# An antibody Fv against a bacterial urease-associated protein

The binder covered a surface of a bacterial urease-associated protein made mostly of loops, along with a short piece of strand and part of a helix. This surface mixed acidic side chains with histidines, prolines and aromatic rings.

Target sequence: MLELRPICEHCAKPLPPEAPDARICSYECTFCAACVEQVLLDVCPNCGGGFAPRPIRPASRLTRHPPATEAIHHPVDPVAHSAFAARSAAGTAE

Starting Fv: VH: QVQLQQPGAELVKPGASVKLSCKASGYNFAYSSMHWVKQRPGHGLEWIGEIYPETGKTNYNEKIQKKATLTADKSSSTAFMQLSSLTSEDSAVYYCARTGLPPTIGVWGAGTTVTVSS VL: DILLTQSPAILSVSPGERVSFSCRASQSVKIFLHWYQQRTNGSPRLLIKYDDDLESGIPSRFSGSGSGTDFTLSINSVESEDIANYYCQQNKSSRVTFGSGTKLEIK

Folding the sequences together gives this model.
Amino acid sequence: MLELRPICEHCAKPLPPEAPDARICSYECTFCAACVEQVLLDVCPNCGGGFAPRPIRPASRLTRHPPATEAIHHPVDPVAHSAFAARSAAGTAE
Amino acid sequence: QVQLQQPGAELVKPGASVKLSCKASGYNFAYSSMHWVKQRPGHGLEWIGEIYPETGKTNYNEKIQKKATLTADKSSSTAFMQLSSLTSEDSAVYYCARTGLPPTIGVWGAGTTVTVSS
Amino acid sequence: DILLTQSPAILSVSPGERVSFSCRASQSVKIFLHWYQQRTNGSPRLLIKYDDDLESGIPSRFSGSGSGTDFTLSINSVESEDIANYYCQQNKSSRVTFGSGTKLEIK
């Protein structure tokens, strides 16, 4: 089941289940749209993949299937990540 | 080149406190989390916690009796762990290790051997 | 906490043999599983990151694979310098955990 994580992994901005600016990678690492655009340059710092808008879980479903409560906060070094993002965007192969 | 310098040994008495240092060089200290890991003789690796030096935010292992306090000094690029109320169970090697790229624990110090004896 | 169970505790093999180390997670850690080598009196050394990504400077005889809960570290031809303890570690959760370790011995 998709984890609705409570904060942006980079800036700690709250991302409640209804947040329109929550973004996820294919492994569900969660960031706000501002961080994805301005810091991550559309490249996940963990897997190197892209991002999509997080689906909204209807409020009627949250009682039985609540959001995740564990806050994951792993801020990214913007300079080091810019180099990593450039390599991932180029489709770097050895 | 990334380096983490730790003192080799600390001899302390039961009930005392010790402050372990980890001096970093060769990377942006403020923007990489520093982890601390305990290893008792003949045992595996036990995660103590981490600190993000830019903000000073910490994250500790809840399953360990809270003995550690993590701090960081950005101006000297040094992370610290204070261990308090020491007992023989705290005799171990304590490693600092920093987050790499992609973010996971990548570079380890040589460790500080803490010996608690009367 | 996510429990990482490593088996067996000790592997004893001859030089040149293929060896595999097992790590099982109590719940899915997706790709957030990493492998470390620790030689006697040495610091841990990162071997494999994010399931199967070989760390720079690590020999190509090391490889990793996984399914989110079941992970394998392999050495395709064991050398004497590979005598060490091997640990898996997850950071899918904010609370990092290590496996108990597997000791590699050479007959």

All structures and binding outcomes here were estimated by computation, and none was measured. Numbering runs sequentially along each chain and follows no antibody scheme. Binder residues are labelled heavy-chain or light-chain, and the rest belong to the target. Each variant was built on the incumbent, the best design so far, and compared with it.

## 1. Heavy-chain Pro103→Arg

Heavy-chain Pro103→Arg is worth a look, because it greatly improved predicted binding. In CDR-H3, the proline had simply rested on target Pro45. Arginine formed a salt bridge with Glu9, hydrogen-bonded to Asn46, and packed against Asn46 and His74. Its backbone also hydrogen-bonded to that of Pro45, using an amide hydrogen that proline lacks. Reach, charge and this new donor probably all helped, and the variant became the incumbent.

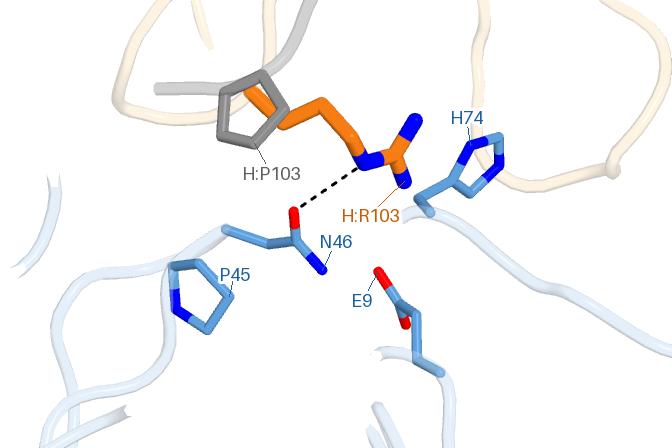
Heavy-chain Pro103→Arg, with the old side chain gray, the new one orange, and target Glu9, Pro45, Asn46 and His74 blue. The close-ups each come from a single predicted structure, whose polar contacts are dashed; the description keeps to bonds found in a majority of the models.

## 2. Heavy-chain Ser33→Ile

Heavy-chain Ser33→Ile left the Fv about as good a binder in the prediction. The CDR-H1 serine had no lasting target contact, whereas isoleucine packed against His74. Heavy-chain Glu50 gained a hydrogen bond to His74, while light-chain Ser93 lost its bond to Glu70. Gains and losses may have cancelled, and the incumbent stayed.

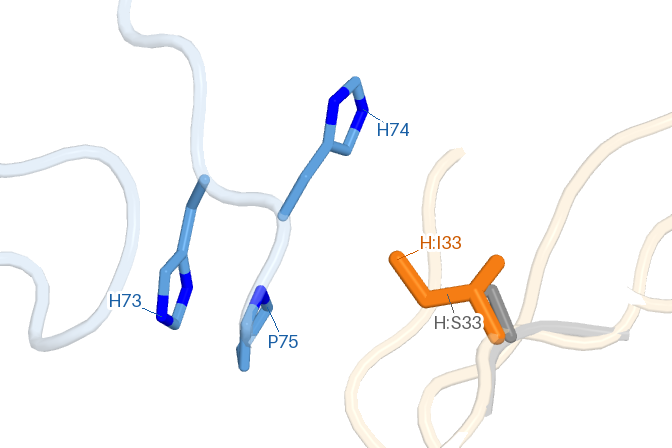
Heavy-chain Ser33→Ile beside target His73, His74 and Pro75.

## 3. Light-chain Lys30→Tyr

With light-chain Lys30→Tyr in place, the target was predicted to be engaged less well than by the incumbent. This CDR-L1 lysine, although near the like-charged Arg5, had formed salt bridges with Glu3 and Glu28 and a hydrogen bond to the Tyr27 backbone. Tyrosine packed against Tyr27 and Glu28 and hydrogen-bonded to the latter, but a neutral ring apparently could not replace those interactions.

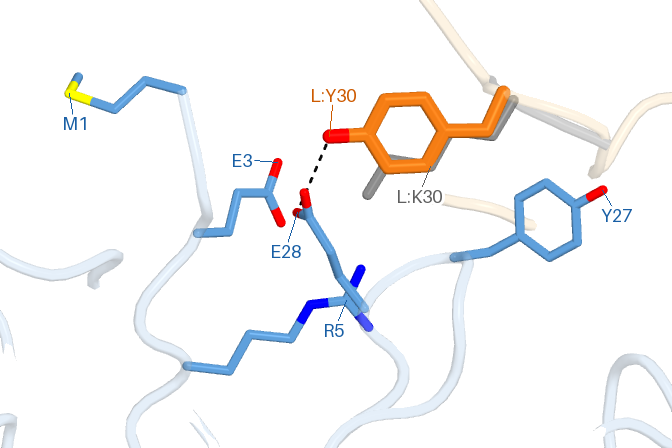
Light-chain Lys30→Tyr near target Glu3, Arg5, Tyr27 and Glu28.

## 4. Heavy-chain Tyr31→Val and light-chain Ser93→His

Heavy-chain Tyr31→Val with light-chain Ser93→His: a worse binder, by prediction. In CDR-H1, valine touched Asp77 as tyrosine had. In CDR-L3, histidine lay against Glu70 without the serine's hydrogen bond. New contacts from heavy-chain Tyr52 to His73 and His74 evidently did not compensate, and the cost could not be assigned to either mutation.

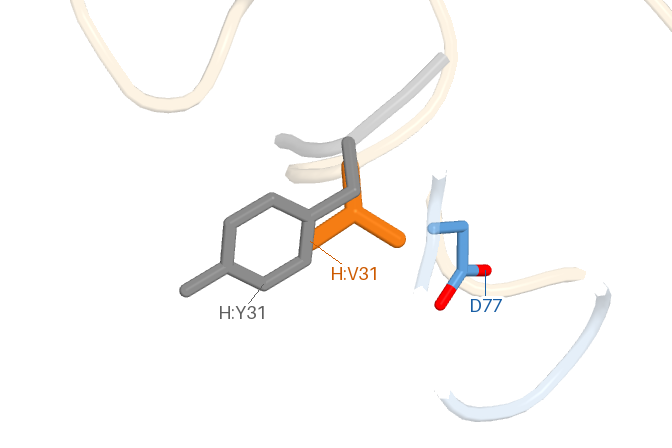
Heavy-chain Tyr31→Val beside target Asp77.

## 5. Light-chain Ser93→Lys

Light-chain Ser93→Lys merits attention, because it impaired predicted binding. Serine had hydrogen-bonded to Glu70, while lysine only packed against it and formed no salt bridge. Since variant 2 had lost that hydrogen bond without net harm, the larger side chain may also have fitted poorly.

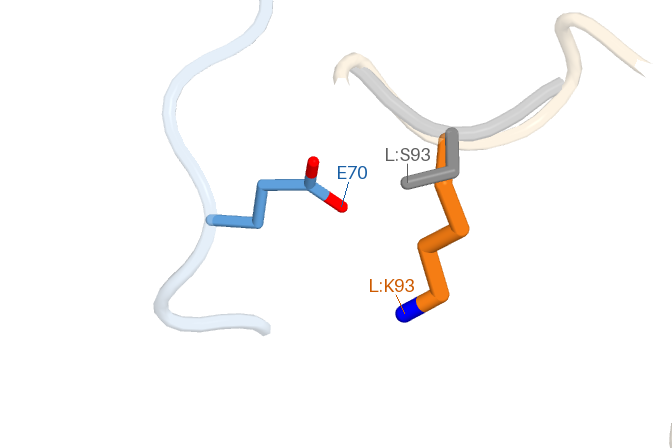
Light-chain Ser93→Lys beside target Glu70.

## 6. Heavy-chain Glu50→His and light-chain Lys30→Asn

Heavy-chain Glu50→His and light-chain Lys30→Asn left the Fv a far weaker predicted binder. The CDR-H2 histidine only grazed His74, like the glutamate before it. The short, neutral asparagine merely brushed Tyr27, giving up the lysine's salt bridges and hydrogen bond, and CDR-H3 lost packing on Asn46. Variant 3 made the missing lysine a likely contributor, though neither mutation was tried alone.

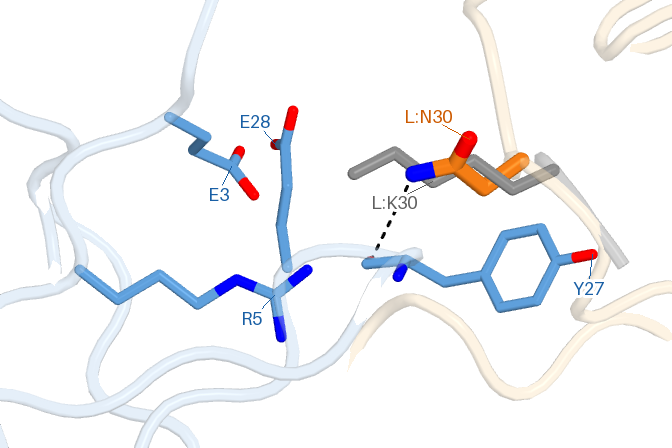
Light-chain Lys30→Asn near target Glu3, Arg5, Tyr27 and Glu28.

## 7. Heavy-chain Asn28→Asp and light-chain Ile31→Asn

With heavy-chain Asn28→Asp and light-chain Ile31→Asn in place, modelled engagement fell far below the incumbent's. The CDR-H1 asparagine had hardly reached Asp77, and aspartate put a like charge near it. In CDR-L1, the new asparagine still met Tyr27, but neighbouring light-chain Lys30 lost its bonds to Glu3 and the Tyr27 backbone. Repulsion and a disturbed loop were both plausible causes.

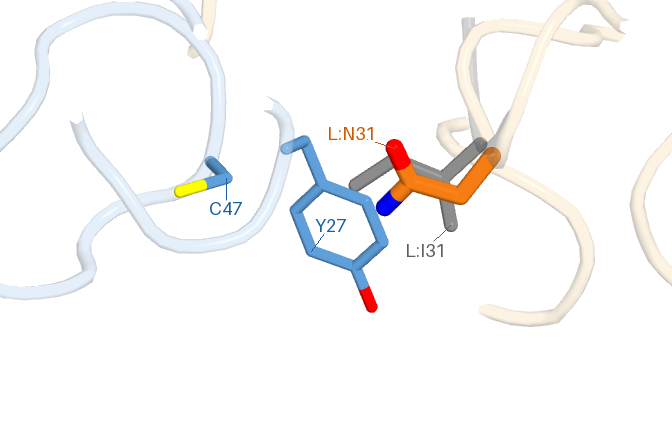
Light-chain Ile31→Asn beside target Tyr27 and Cys47.

## 8. Light-chain Ile31→Pro and Ser94→Ala

Light-chain Ile31→Pro with Ser94→Ala: weaker computed binding. Proline kept the contact with Tyr27. Alanine, in CDR-L3, kept the backbone hydrogen bond to Glu70 but lost the serine's packing and hydroxyl bond. Light-chain Lys30 also lost its salt bridge to Glu3, and heavy-chain Arg103 its hydrogen bond to Asn46. Either mutation could have been responsible.

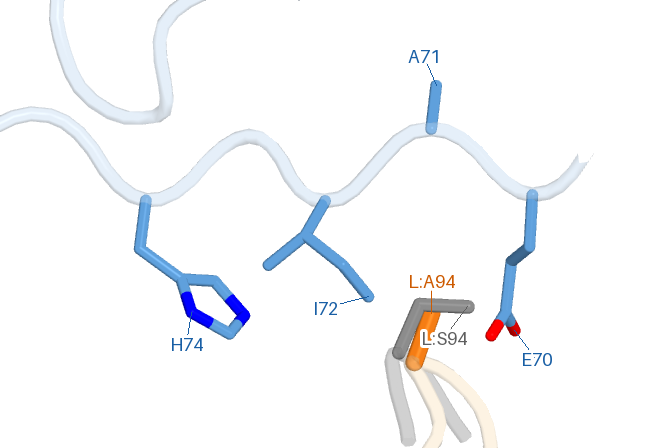
Light-chain Ser94→Ala near target Glu70, Ala71, Ile72 and His74.

## 9. Heavy-chain Asn28→Tyr

Heavy-chain Asn28→Tyr deserves a look, because it reduced predicted binding. Both side chains only skimmed Asp77, so local contacts did not explain the result. Heavy-chain Leu101 lost its packing against Phe84, which may have reflected a shift in how the Fv sat.

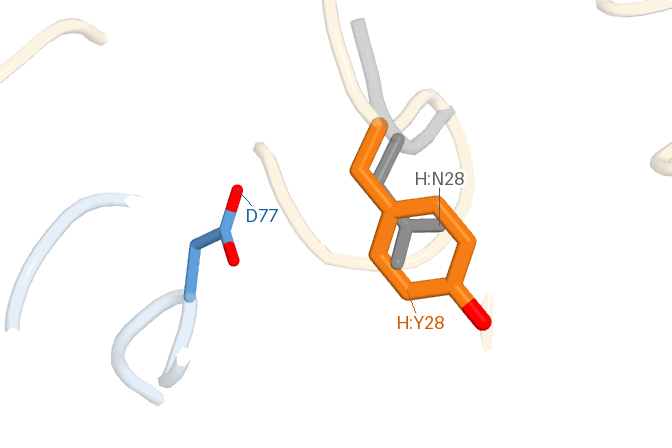
Heavy-chain Asn28→Tyr near target Asp77.

## 10. Heavy-chain Tyr31→Lys

Heavy-chain Tyr31→Lys left the Fv a stronger predicted binder. Lysine packed against Asp77, as tyrosine had, and no salt bridge appeared, so the contacts alone did not account for the gain. A positive charge near the aspartate may have offered an attraction unavailable to tyrosine or valine. This variant became the incumbent.

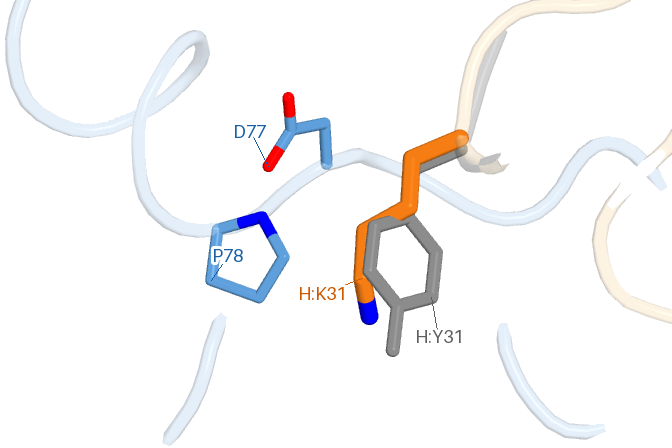
Heavy-chain Tyr31→Lys beside target Asp77 and Pro78.

## 11. Light-chain Ile31→Leu

With light-chain Ile31→Leu in place, the modelled Fv engaged the target worse than the incumbent did. Both isomers packed against Tyr27, leaving no contact change to explain the loss. Isoleucine branches closer to the backbone, and that shape may have suited the site better than leucine, asparagine or proline.

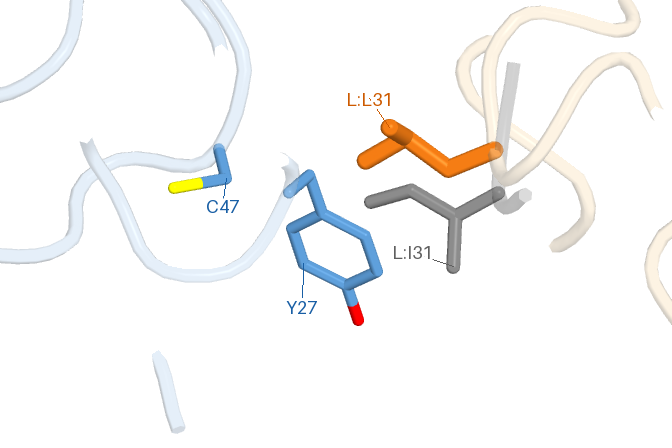
Light-chain Ile31→Leu beside target Tyr27 and Cys47.

## 12. Light-chain Lys30→Ile and Ser93→Tyr

Light-chain Lys30→Ile with Ser93→Tyr: a much worse predicted binder. Isoleucine lay against Tyr27 but could not keep the lysine's bonds to Glu28 and the Tyr27 backbone. Tyrosine exchanged the serine's hydrogen bond to Glu70 for one to Glu3 and packed against Glu3, Glu70 and Ile72, while light-chain Ser94 lost its side-chain hold on Glu70. The added packing apparently could not offset the disrupted polar contacts, though each mutation's share was unknown.

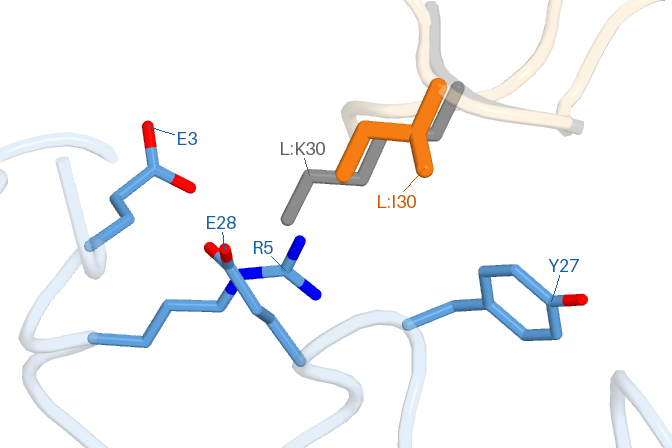
Light-chain Lys30→Ile near target Glu3, Arg5, Tyr27 and Glu28.

## 13. Light-chain Lys30→Arg

Light-chain Lys30→Arg is worth examining, because it weakened computed binding. Arginine packed against Glu28 and kept that salt bridge, but lost the hydrogen bond to the Tyr27 backbone. Charge alone therefore seemed insufficient. Lysine's compact tip probably reached that backbone in a way none of its replacements did.

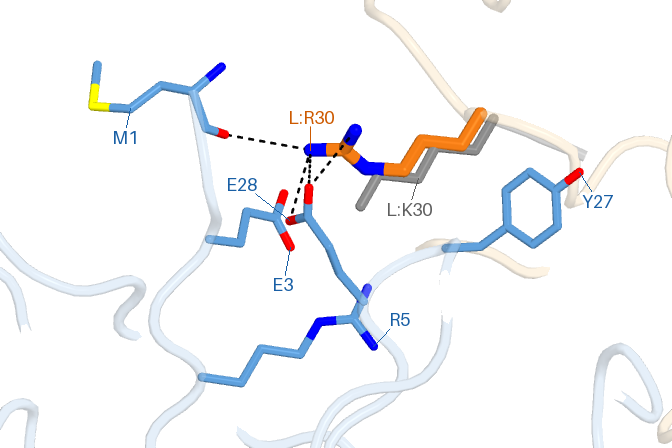
Light-chain Lys30→Arg near target Glu3, Arg5, Tyr27 and Glu28.

## 14. Heavy-chain Pro102→Phe

Heavy-chain Pro102→Phe left the Fv a much weaker binder in the model. The CDR-H3 proline had packed against Asn46 and Phe84, and phenylalanine kept only Phe84. On either side, heavy-chain Leu101 lost His81 and heavy-chain Arg103 lost its hydrogen bond to Asn46. Proline restricts the backbone, so it may have been holding both neighbours in position.

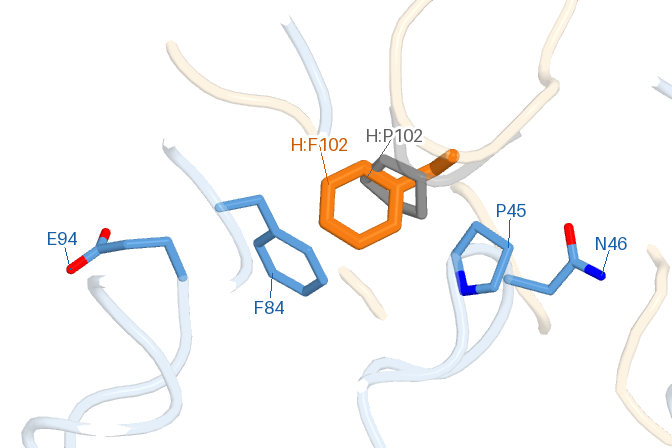
Heavy-chain Pro102→Phe near target Pro45, Asn46 and Phe84.

## 15. Heavy-chain Gly100→Ser and light-chain Tyr50→Val

With heavy-chain Gly100→Ser and light-chain Tyr50→Val in place, predicted engagement surpassed the incumbent's. Neither glycine nor serine held a target contact from this CDR-H3 position. In CDR-L2, tyrosine had packed against Asn46, whereas valine only brushed Asn46 and Cys47. Light-chain Ser93 also lost its hydrogen bond to Glu70, and light-chain Ser94 its packing there.

These losses did not explain the gain. Serine might have steadied the loop, or valine relieved crowding, but neither was tested alone. Both were carried into the new incumbent.

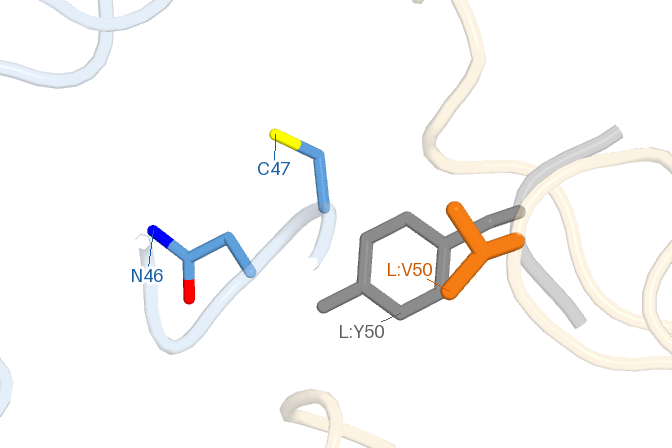
Light-chain Tyr50→Val beside target Asn46 and Cys47.

## 16. Heavy-chain Pro102→Ala

Heavy-chain Pro102→Ala: far poorer predicted binding. Alanine touched Asn46 in place of the proline's contact with Phe84. Heavy-chain Leu101 came away from Pro45 and His81, and heavy-chain Arg103 lost its backbone bond to Pro45. A small replacement had now fared as poorly as a large one, suggesting that proline's control of loop shape mattered more than size.

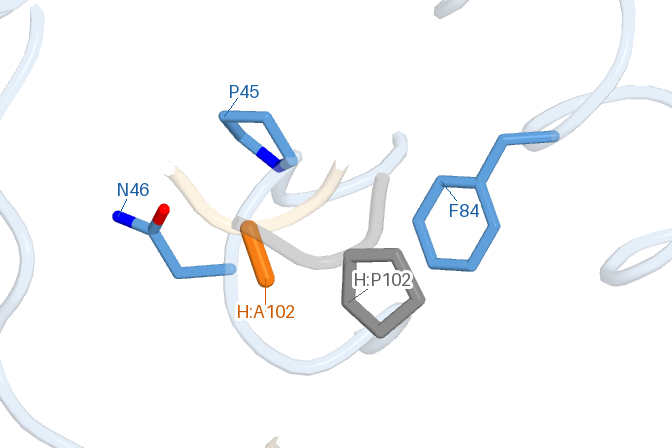
Heavy-chain Pro102→Ala near target Pro45, Asn46 and Phe84.

## 17. Light-chain Ile31→Phe

Light-chain Ile31→Phe is worth a look, because it sharply impaired predicted binding. Isoleucine had packed against Tyr27, but with phenylalanine the model gave no reliable arrangement from which to read contacts. The ring may have been too bulky for a site that seemed sensitive to shape, though this remained conjecture.

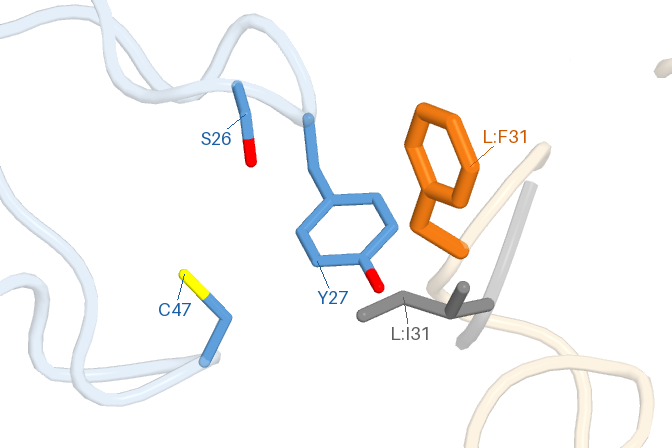
Light-chain Ile31→Phe near target Ser26, Tyr27 and Cys47.

## 18. Heavy-chain Pro102→Tyr

Heavy-chain Pro102→Tyr left the Fv a far weaker predicted binder. Tyrosine kept the contact with Phe84 and added Asn46 and Cys47, but heavy-chain Leu101 lost its packing on Pro45, Ala80 and His81. Every replacement for this proline had displaced contacts of the adjacent leucine, again implying a role in shaping the loop.

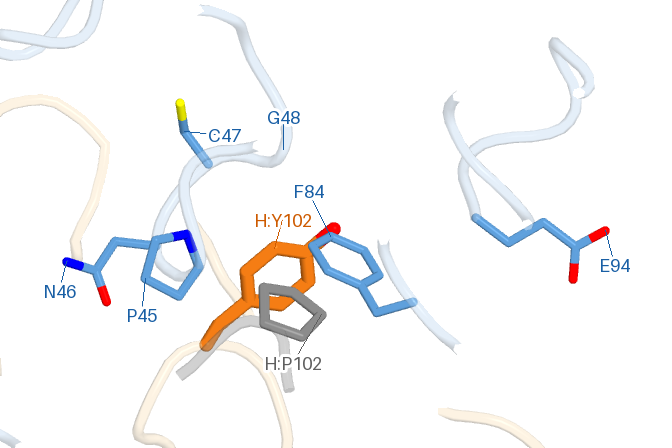
Heavy-chain Pro102→Tyr near target Pro45, Asn46, Cys47 and Phe84.

## The best design and what the target wants

Variant 15 was the best overall, carrying heavy-chain Tyr31→Lys, Gly100→Ser and Pro103→Arg with light-chain Tyr50→Val. Its interface was modelled with confidence, and its predicted binding was far better than the starting Fv's.

Final Fv: VH: QVQLQQPGAELVKPGASVKLSCKASGYNFAKSSMHWVKQRPGHGLEWIGEIYPETGKTNYNEKIQKKATLTADKSSSTAFMQLSSLTSEDSAVYYCARTSLPRTIGVWGAGTTVTVSS VL: DILLTQSPAILSVSPGERVSFSCRASQSVKIFLHWYQQRTNGSPRLLIKVDDDLESGIPSRFSGSGSGTDFTLSINSVESEDIANYYCQQNKSSRVTFGSGTKLEIK

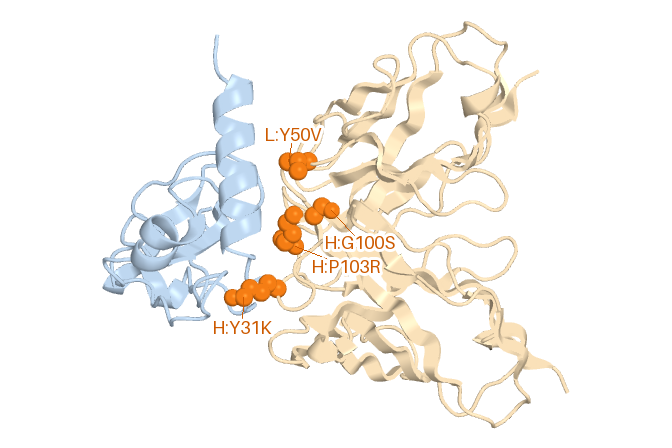
The whole final complex, with the target pale blue, the binder pale orange, and side chains that differ from the start as orange spheres.

The predictions favored a CDR-H3 with three complementary side chains. Heavy-chain Arg103 supplied a long, positive group for Glu9, hydrogen bonds to Asn46 and His74, and a backbone donor for Pro45. Heavy-chain Pro102 lay against Phe84 and probably shaped the loop, while heavy-chain Leu101 gave hydrophobic packing against Pro45, Ala80, His81 and Phe84.

In the light chain, they favored lysine at 30 for Glu3, Glu28 and the Tyr27 backbone, isoleucine at 31 against Tyr27, and small serines at 93 and 94 near Glu70. Lysine was also preferred at heavy-chain 31, beside Asp77. Heavy-chain Ser100 and light-chain Val50 were supported only as a pair. Heavy-chain Tyr52 and Lys57 and light-chain Phe32 and Lys92 also contacted the target but were never varied.

The predictions argued against replacing heavy-chain Pro102, light-chain Lys30 or light-chain Ile31, even with close relatives of the latter two. They also disfavored large residues at light-chain 93, tyrosine at heavy-chain 28 and, less certainly, a negative charge near Asp77. Overall, they favored well-placed positive charges facing the target's acidic residues, on loops that kept their neighbouring contacts intact.